# Swapping side chains on a minibinder for DinB

Our target is the bacterial damage-inducible protein DinB: MIYWQNQIKMTELIEVWQIHNRINLFLLEAAKDNLADVSASKGRTVGAQFAHMHSVRLAWLGQAKLDLPAKISKADYLNSELLKTSLIASGEVVKKTLISSLESGKNLARFKPSIIAFIAYLISHESHHRGQITLALKQSGHKLDQKTSYALHDWAKQ

We start from this 64-residue minibinder: GKIRIFSNRAELKREMKKALKEAGAKAALEMLEDVDVEEDDDLETYYIVAQILPSLGRPRYVYV

Folding the sequences together gives this model.
Amino acid sequence: MIYWQNQIKMTELIEVWQIHNRINLFLLEAAKDNLADVSASKGRTVGAQFAHMHSVRLAWLGQAKLDLPAKISKADYLNSELLKTSLIASGEVVKKTLISSLESGKNLARFKPSIIAFIAYLISHESHHRGQITLALKQSGHKLDQKTSYALHDWAKQ
Amino acid sequence: GKIRIFSNRAELKREMKKALKEAGAKAALEMLEDVDVEEDDDLETYYIVAQILPSLGRPRYVYV
């Protein structure tokens, strides 16, 4: 009975993670010509924000003995294709970690609350950085149009 | 966690890199290596690293 319950819950949690990551990739596609944009406060470029999402995934996932995709070096922060393939690759490792954790009952090392809390942490953190990305685009004269802005929130269709 | 105070950002980065290397936290170390010490005012990356390796404490720096 516990195995059946974990499988049902696992499918739904995988979908939540995959919807989230598809929204990241959608925003990346929309922003691919403006990866050098910064907000009025400067800080990370749009491309550096996507690379940061990937790096934070790797930093936490490195607590497990998994094959990790390569980091994105600073020289490649304007490379939209590498950002895309990297976020896809690290997103797959997050999925594998979720599956492994639900099947074993063990949390990711040093993330004590739960694997569910870890997934929520990544979604929250990356959604925070999507907000910084859209602000940098807007303040640089590349504000997303309303159709694109709506799609970023439309979890039912992603 | 405890607060740990550093004199400047270069010291903060150096000491956190040392601790991550000693702990074998390769991916976190690689993330920290790309931080531009002069352009990152919010310490976000350093706080994330402190969550990954709690023995570092919560980092803060003081202007000198």
């Amino acid at each position: 009975m516990i195995y059946w319950q974990n499988q049902i819950k696992m499918t739904e949690l995988i979908e939540v993670w995959q919807i989230h990551n598809r929204i990241n990739l959608f925003l990346l596609e929309a922003a691919k010509d403006n990866l050098a944009d910064v907000s009025a406060s400067k800080g990370r470029t749009v491309g550096a924000q996507f690379a940061h999402m990937h790096s934070v995934r790797l930093a936490w996932l490195g607590q497990a003995k998994l094959d990790l995709p390569a980091k994105i070096s600073k020289a490649d922060y304007l490379n939209s294709e590498l950002l895309k393939t990297s976020l896809i690759a690290s997103g797959e490792v997050v999925k594998k970690t979720l599956i492994s954790s639900l099947e074993s009952g063990k949390n990711l090392a040093r993330f004590k609350p739960s694997i569910i809390a870890f997934i929520a942490y990544l979604i929250s953190h990356e959604s925070h950085h999507r907000g910084q990305i859209t602000l940098a685009l807007k303040q640089s004269g590349h504000k997303l149009d309303q159709k694109t802005s709506y799609a970023l929130h439309d979890w039912a269709k992603q | 966690g405890k607060i740990r105070i550093f004199s400047n950002r270069a010291e903060l980065k150096r000491e956190m890199k040392k601790a991550l290397k000693e702990a074998g936290a390769k991916a976190a170390l690689e993330m920290l290596e790309d931080v531009d010490v002069e352009e990152d005012d919010d310490l976000e990356t350093y706080y994330i690293v402190a969550q990954i390796l709690p023995s570092l404490g919560r980092p803060r720096y003081v202007y000198v």

Every structure and binding outcome here is a computed prediction, with nothing measured at the bench.

## Round 1: D34Y and D36Y

We begin by swapping two binder aspartates for tyrosine. D34 forms a salt bridge with the target's K71, and D36 with its K74. Predicted binding is sharply reduced, and the binder has no reliable placement. Those lysines probably favor a negative charge, which tyrosine lacks.

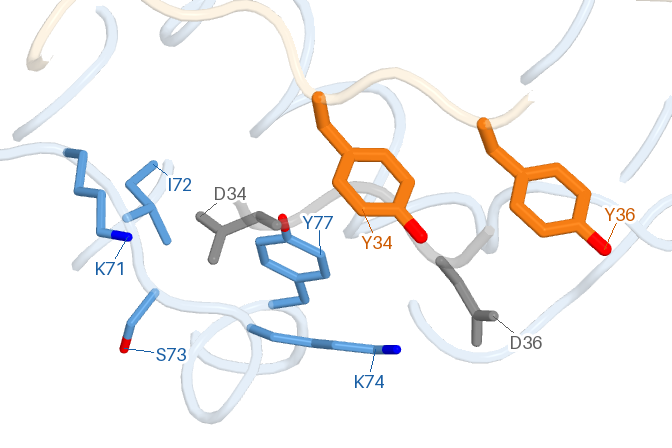
D34Y and D36Y are overlaid on the parent pose near target K71 and K74, with old side chains gray, new ones orange and target residues blue. Only one of the repeated predictions is pictured each time, with dashes for its possible hydrogen bonds; the text counts only contacts that most of the models share.

## Round 2: M31Q and I52Q

Binder M31, on helix 2, rests against target S55, V56 and A59, while binder I52, on helix 3, meets target A59, W60 and Q63. With glutamine at both, predicted binding is greatly reduced. The pose is uncertain, but polar amides plausibly suit this largely nonpolar patch poorly.

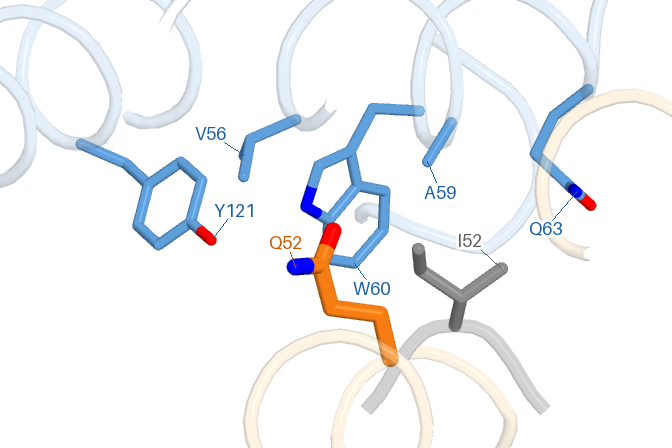
I52Q is overlaid on the parent pose beside target A59, W60 and Q63.

## Round 3: M31W and I52W

What about tryptophan at those same two packing positions? Predicted binding is again much reduced, with no convincing pose. Being hydrophobic is apparently not enough, and the rings may be too large.

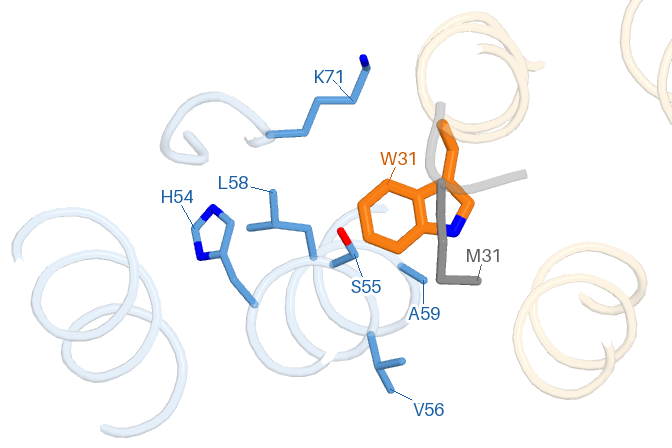
M31W appears with target S55, V56 and A59.

## Round 4: E30H and E44Y

Binder E30 only grazes target K71. Binder E44, on helix 3, forms a salt bridge with target R44 and hydrogen bonds with three target histidines, H52, H125 and H129. The two swaps reduce predicted binding severely and leave the complex unsettled. Losing the carboxylate among those histidines is the likelier cause.

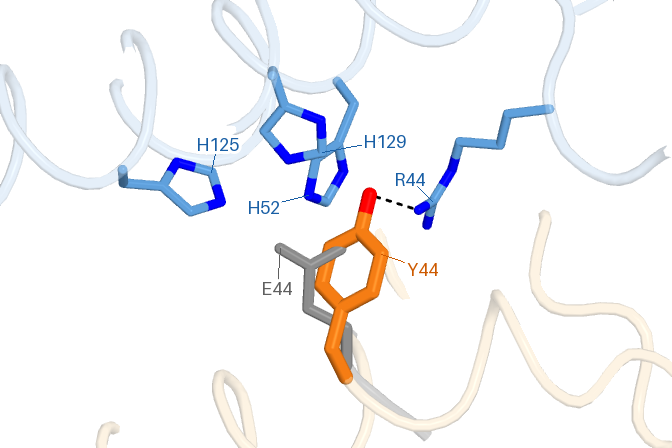
E44Y is shown among target R44, H52, H125 and H129.

## Round 5: E30Y and Q51H

Now tyrosine replaces the binder's lightly engaged E30, and histidine replaces its Q51, which lies against target W60. Predicted binding is reduced. Without a trustworthy pose, we cannot say which swap is responsible.

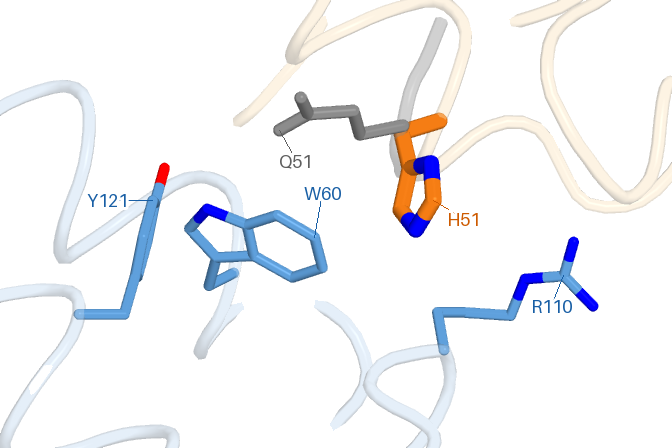
Q51H is drawn with target W60, R110 and Y121.

## Round 6: A27E and Q51H

We repeat Q51H beside target W60, adding glutamate in place of binder A27, which touches target L58. Predicted binding is improved, and this becomes the parent sequence.

E27 reaches target L58, G62 and L68, while H51 only brushes W60. Binder D34, E39 and D41 gain contacts with target K74, G43 and R44, respectively, though binder I48 loses target V56 and binder I52 loses target Q63. The added contacts may outweigh the losses, but neither swap is isolated.

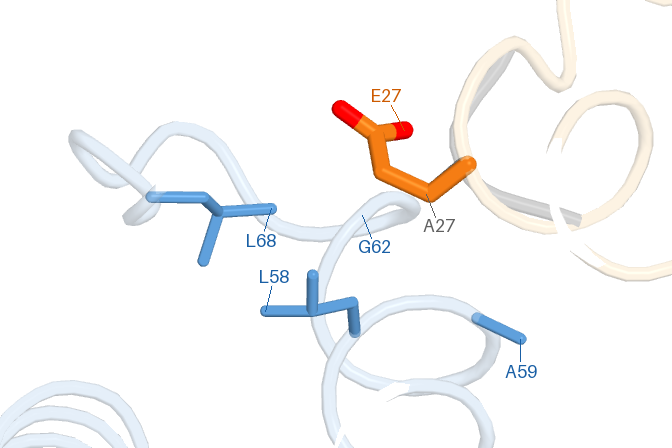
A27E appears beside target L58, G62 and L68.

## Round 7: E27A and P54R

Binder E27, lying against target L58, G62 and L68, returns to alanine. Binder P54, with no lasting target contact, becomes arginine. Predicted binding is greatly improved, so the parent sequence now carries Q51H and P54R.

A27 keeps only L58, and R54 finds no steady partner. Elsewhere, binder A28, I48 and H51 settle against target A59, V56 and W60, respectively, as binder E39 leaves target G43. Proline disrupts helical hydrogen bonding, so its removal may steady helix 3, although E27A could also contribute.

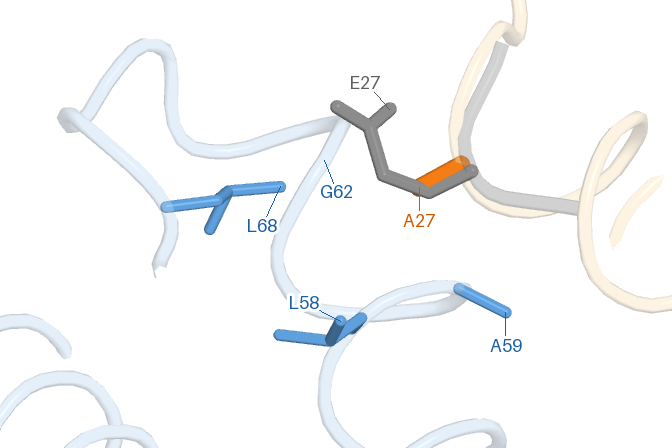
E27A is shown with target L58, G62 and L68.

## Round 8: E44K and S55W

Lysine replaces binder E44 at the target's histidine cluster. Tryptophan replaces the binder's S55, which touches target W60 and R110 and hydrogen bonds to Q63. We see a large reduction in predicted binding and no dependable pose. Target R44 probably repels the lysine, and tryptophan may add crowding.

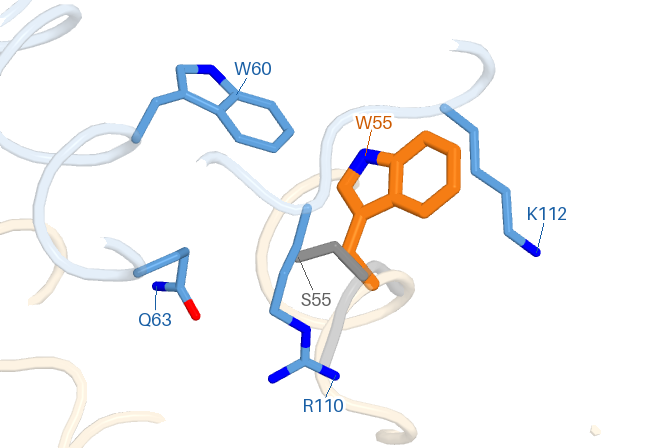
S55W is drawn near target W60, Q63 and R110.

## Round 9: E44D and T45Q

Here we shorten binder E44 to aspartate and swap its neighbor T45, which hydrogen bonds to target R44, for glutamine. Predicted binding is strongly reduced. D44 still holds target R44 and H52 but misses H125 and H129, and Q45 trades its hydrogen bond for packing against H52. Reach seems to matter as well as charge.

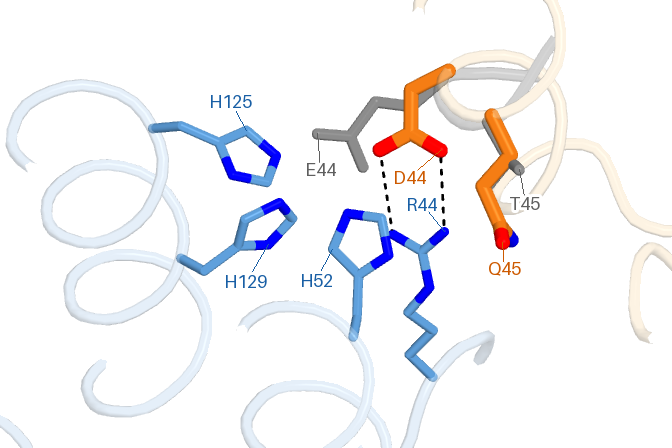
E44D and T45Q appear with target R44, H52, H125 and H129.

## Round 10: E30I and E44K

Binder E30, at the fringe near target K71, becomes isoleucine, while binder E44, the partner of target R44, becomes lysine. The pair reduces predicted binding heavily. No clear pose emerges, and charge reversal is again the natural suspect.

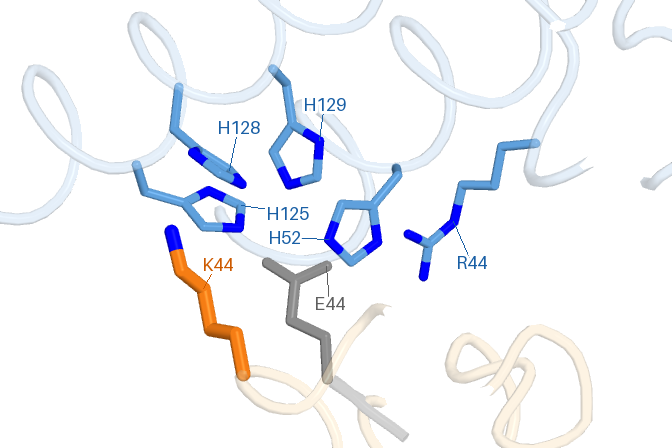
E44K is shown beside target R44, H52, H125 and H129.

## Round 11: D42E and L56N

Binder D42 also forms a salt bridge with target R44, and binder L56 leans on target Q63. When we lengthen the first and make the second polar, predicted binding is far lower. The binder cannot be placed reliably, so a disturbed salt bridge and lost packing both remain possible reasons.

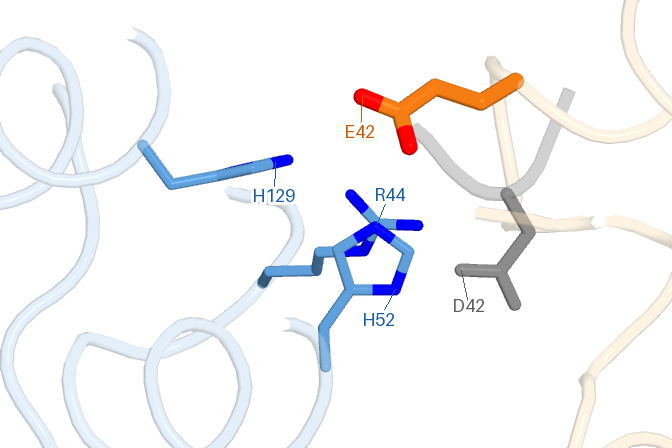
D42E is overlaid on the parent pose near target R44, H52 and H129.

## Round 12: A28V and E44D

Valine replaces binder A28, which touches target A59, and aspartate again replaces binder E44 among the target histidines. Predicted binding is reduced. V28 keeps its contact, and D44 keeps the salt bridge to target R44 but loses its histidine hydrogen bonds. Once more, aspartate looks too short.

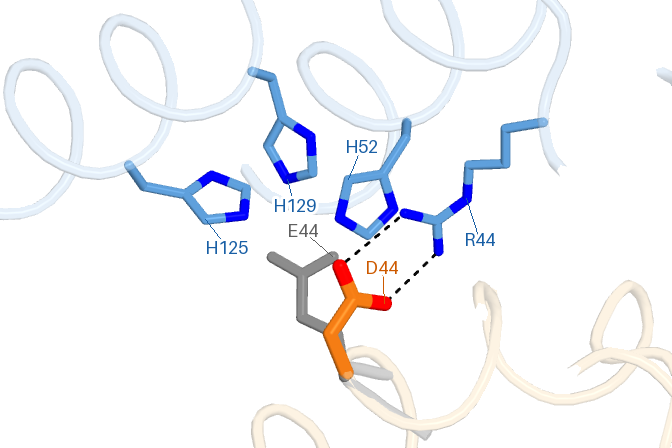
E44D is drawn among target R44, H52, H125 and H129.

## Round 13: A28E and L56I

Next, binder A28, against target A59, becomes glutamate, and binder L56, against target Q63, becomes isoleucine. The result is a steep reduction in predicted binding.

E28 keeps A59 and adds a salt bridge to target R110. I56 shifts from Q63 to R110, and binder S55 leaves target W60. With several contacts gained, the size of the drop is not readily explained.

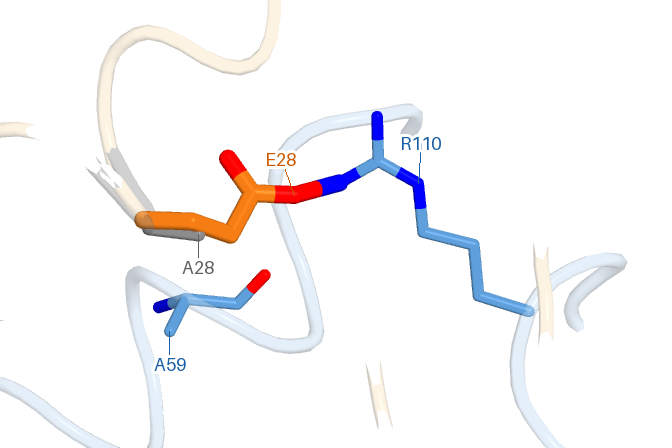
A28E appears with target A59 and R110.

## Round 14: E30R and E44K

Suppose we reverse two binder charges, at E30 near target K71 and at E44 beside target R44. Predicted binding is drastically reduced, with no credible pose. Both swaps would bring positive charges together, making repulsion a likely reason.

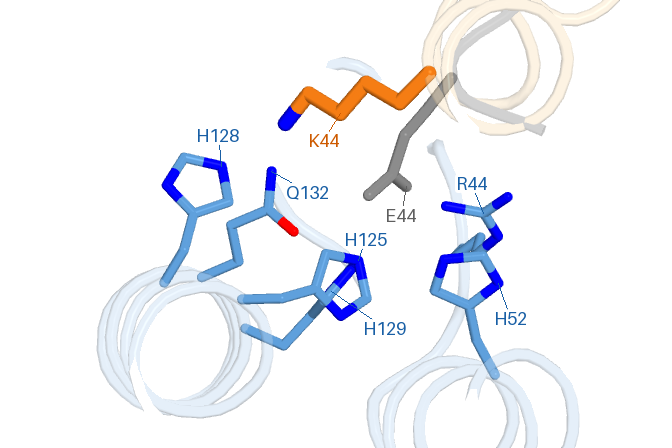
E44K is shown with target R44, H52, H125, H128 and H129.

## Round 15: E44Y and I52Y

Tyrosines replace binder E44, at the histidine cluster, and binder I52, which sits on target A59 and W60. Predicted binding is greatly reduced and the placement is uncertain. This fits the idea that neither site welcomes a large ring, though we cannot separate their effects.

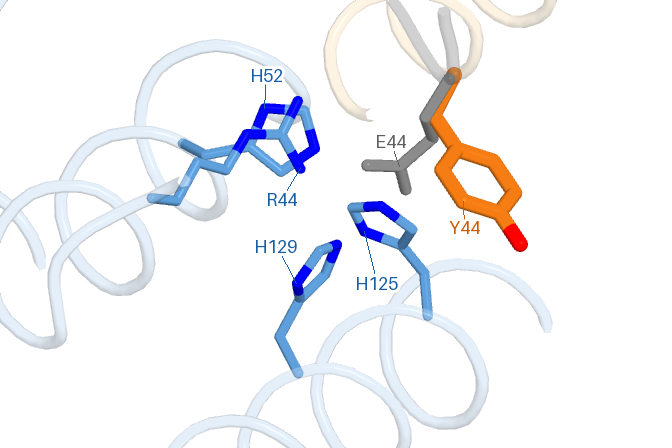
E44Y is overlaid on the parent pose among target R44, H52, H125 and H129.

## Round 16: Y46L and H51Q

Binder Y46, which has no persistent target contact, becomes leucine, and binder H51, against target W60, returns to glutamine. Together they improve predicted binding, and both enter the parent sequence.

L46 likewise has no steady partner, and Q51 stays on W60. Binder I48 gains target H125, while binder S55 loses W60. The contacts offer no clear explanation, though leucine's preference for helices may help.

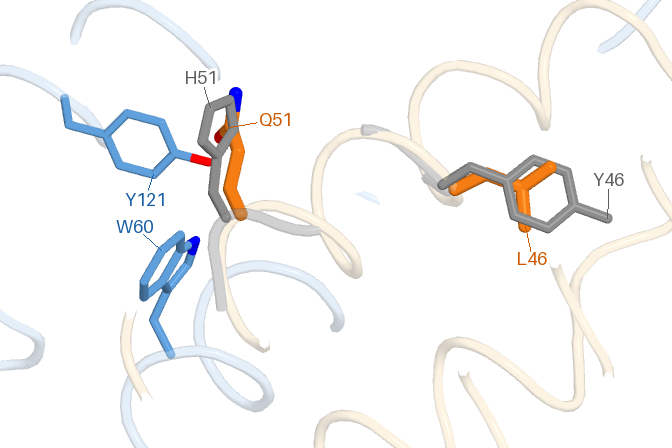
H51Q and Y46L are drawn with target W60 and Y121.

## Round 17: E44N and L56H

We put asparagine at binder E44, facing the target's arginine and histidines, and histidine at binder L56, against target Q63. Predicted binding is sharply reduced. N44 hydrogen bonds only to target R44 and H129, while H56 hydrogen bonds to target Q63 and touches R110. A short, neutral amide probably cannot stand in for glutamate.

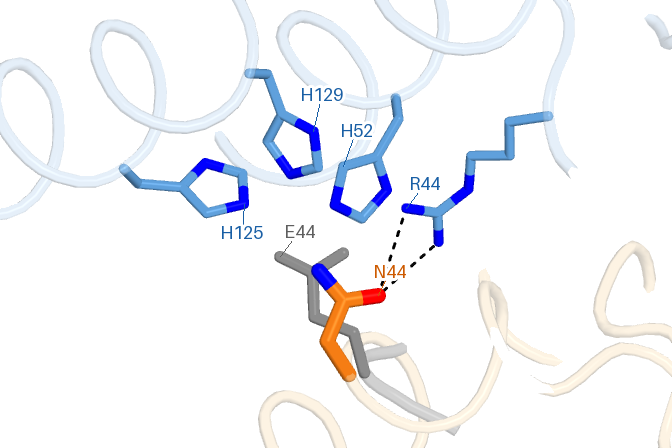
E44N appears among target R44, H52, H125 and H129.

## Round 18: A27M and I48M

Methionine replaces binder A27, on target L58, and binder I48, on target V56 and H125. Predicted binding is much reduced. Both retain their partners, and M27 adds target L68, but binder A28 loses target A59 and binder S55 loses its hydrogen bond to target Q63. The longer side chains may nudge the helices out of position.

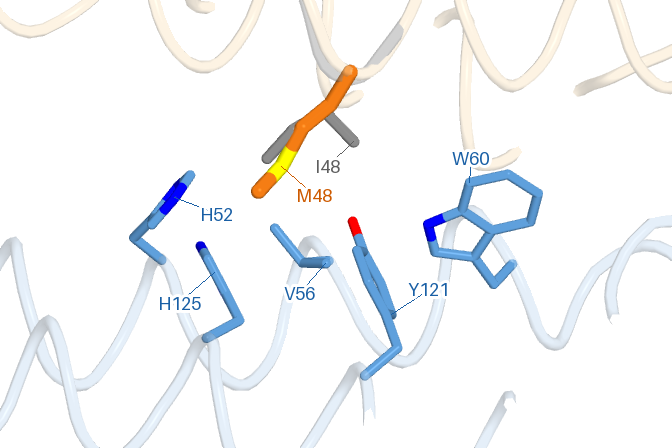
I48M is shown beside target V56, W60 and H125.

## What the predictions favor

The best design overall comes from round 16: GKIRIFSNRAELKREMKKALKEAGAKAALEMLEDVDVEEDDDLETLYIVAQILRSLGRPRYVYV

Its predicted binding is greatly improved over the start, yet only Y46L and P54R remain changed. Neither position steadily touches DinB, which suggests that they act through the binder's own structure.

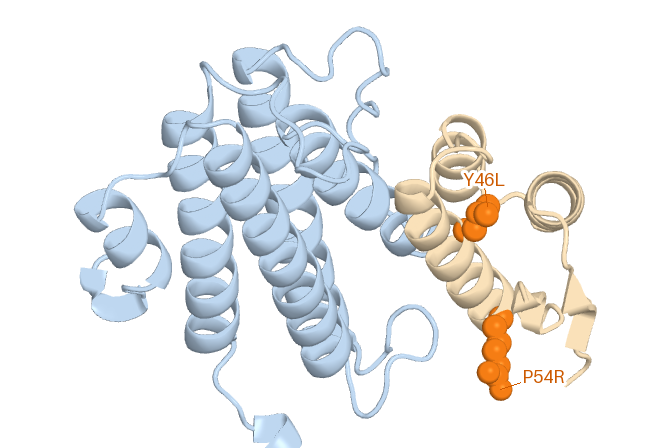
The final complex shows the target in pale blue and the binder in pale orange, with L46 and R54 as orange spheres.

So what does DinB want? Above all, the predictions favor glutamate at binder position 44, with the charge and reach to engage target R44, H52, H125 and H129. Every replacement fares worse, although each comes with a second swap. Binder D41, D42 and T45 add polar contacts to target R44, and the acidic D34 pairs with target K71.

Along the target surface from V56 to Q63, the favored side chains are small or medium and mostly nonpolar: binder A27, A28, M31, I48, I52 and L56. Beside them, binder Q51 lies against target W60, and binder S55 hydrogen bonds to target Q63.

The predictions argue against positive charges facing target R44, against giving up the acids near the target lysines, and against polar amides or bulky rings at binder positions 31 and 52. They favor keeping those contacts while placing helix-friendly residues at binder positions 46 and 54.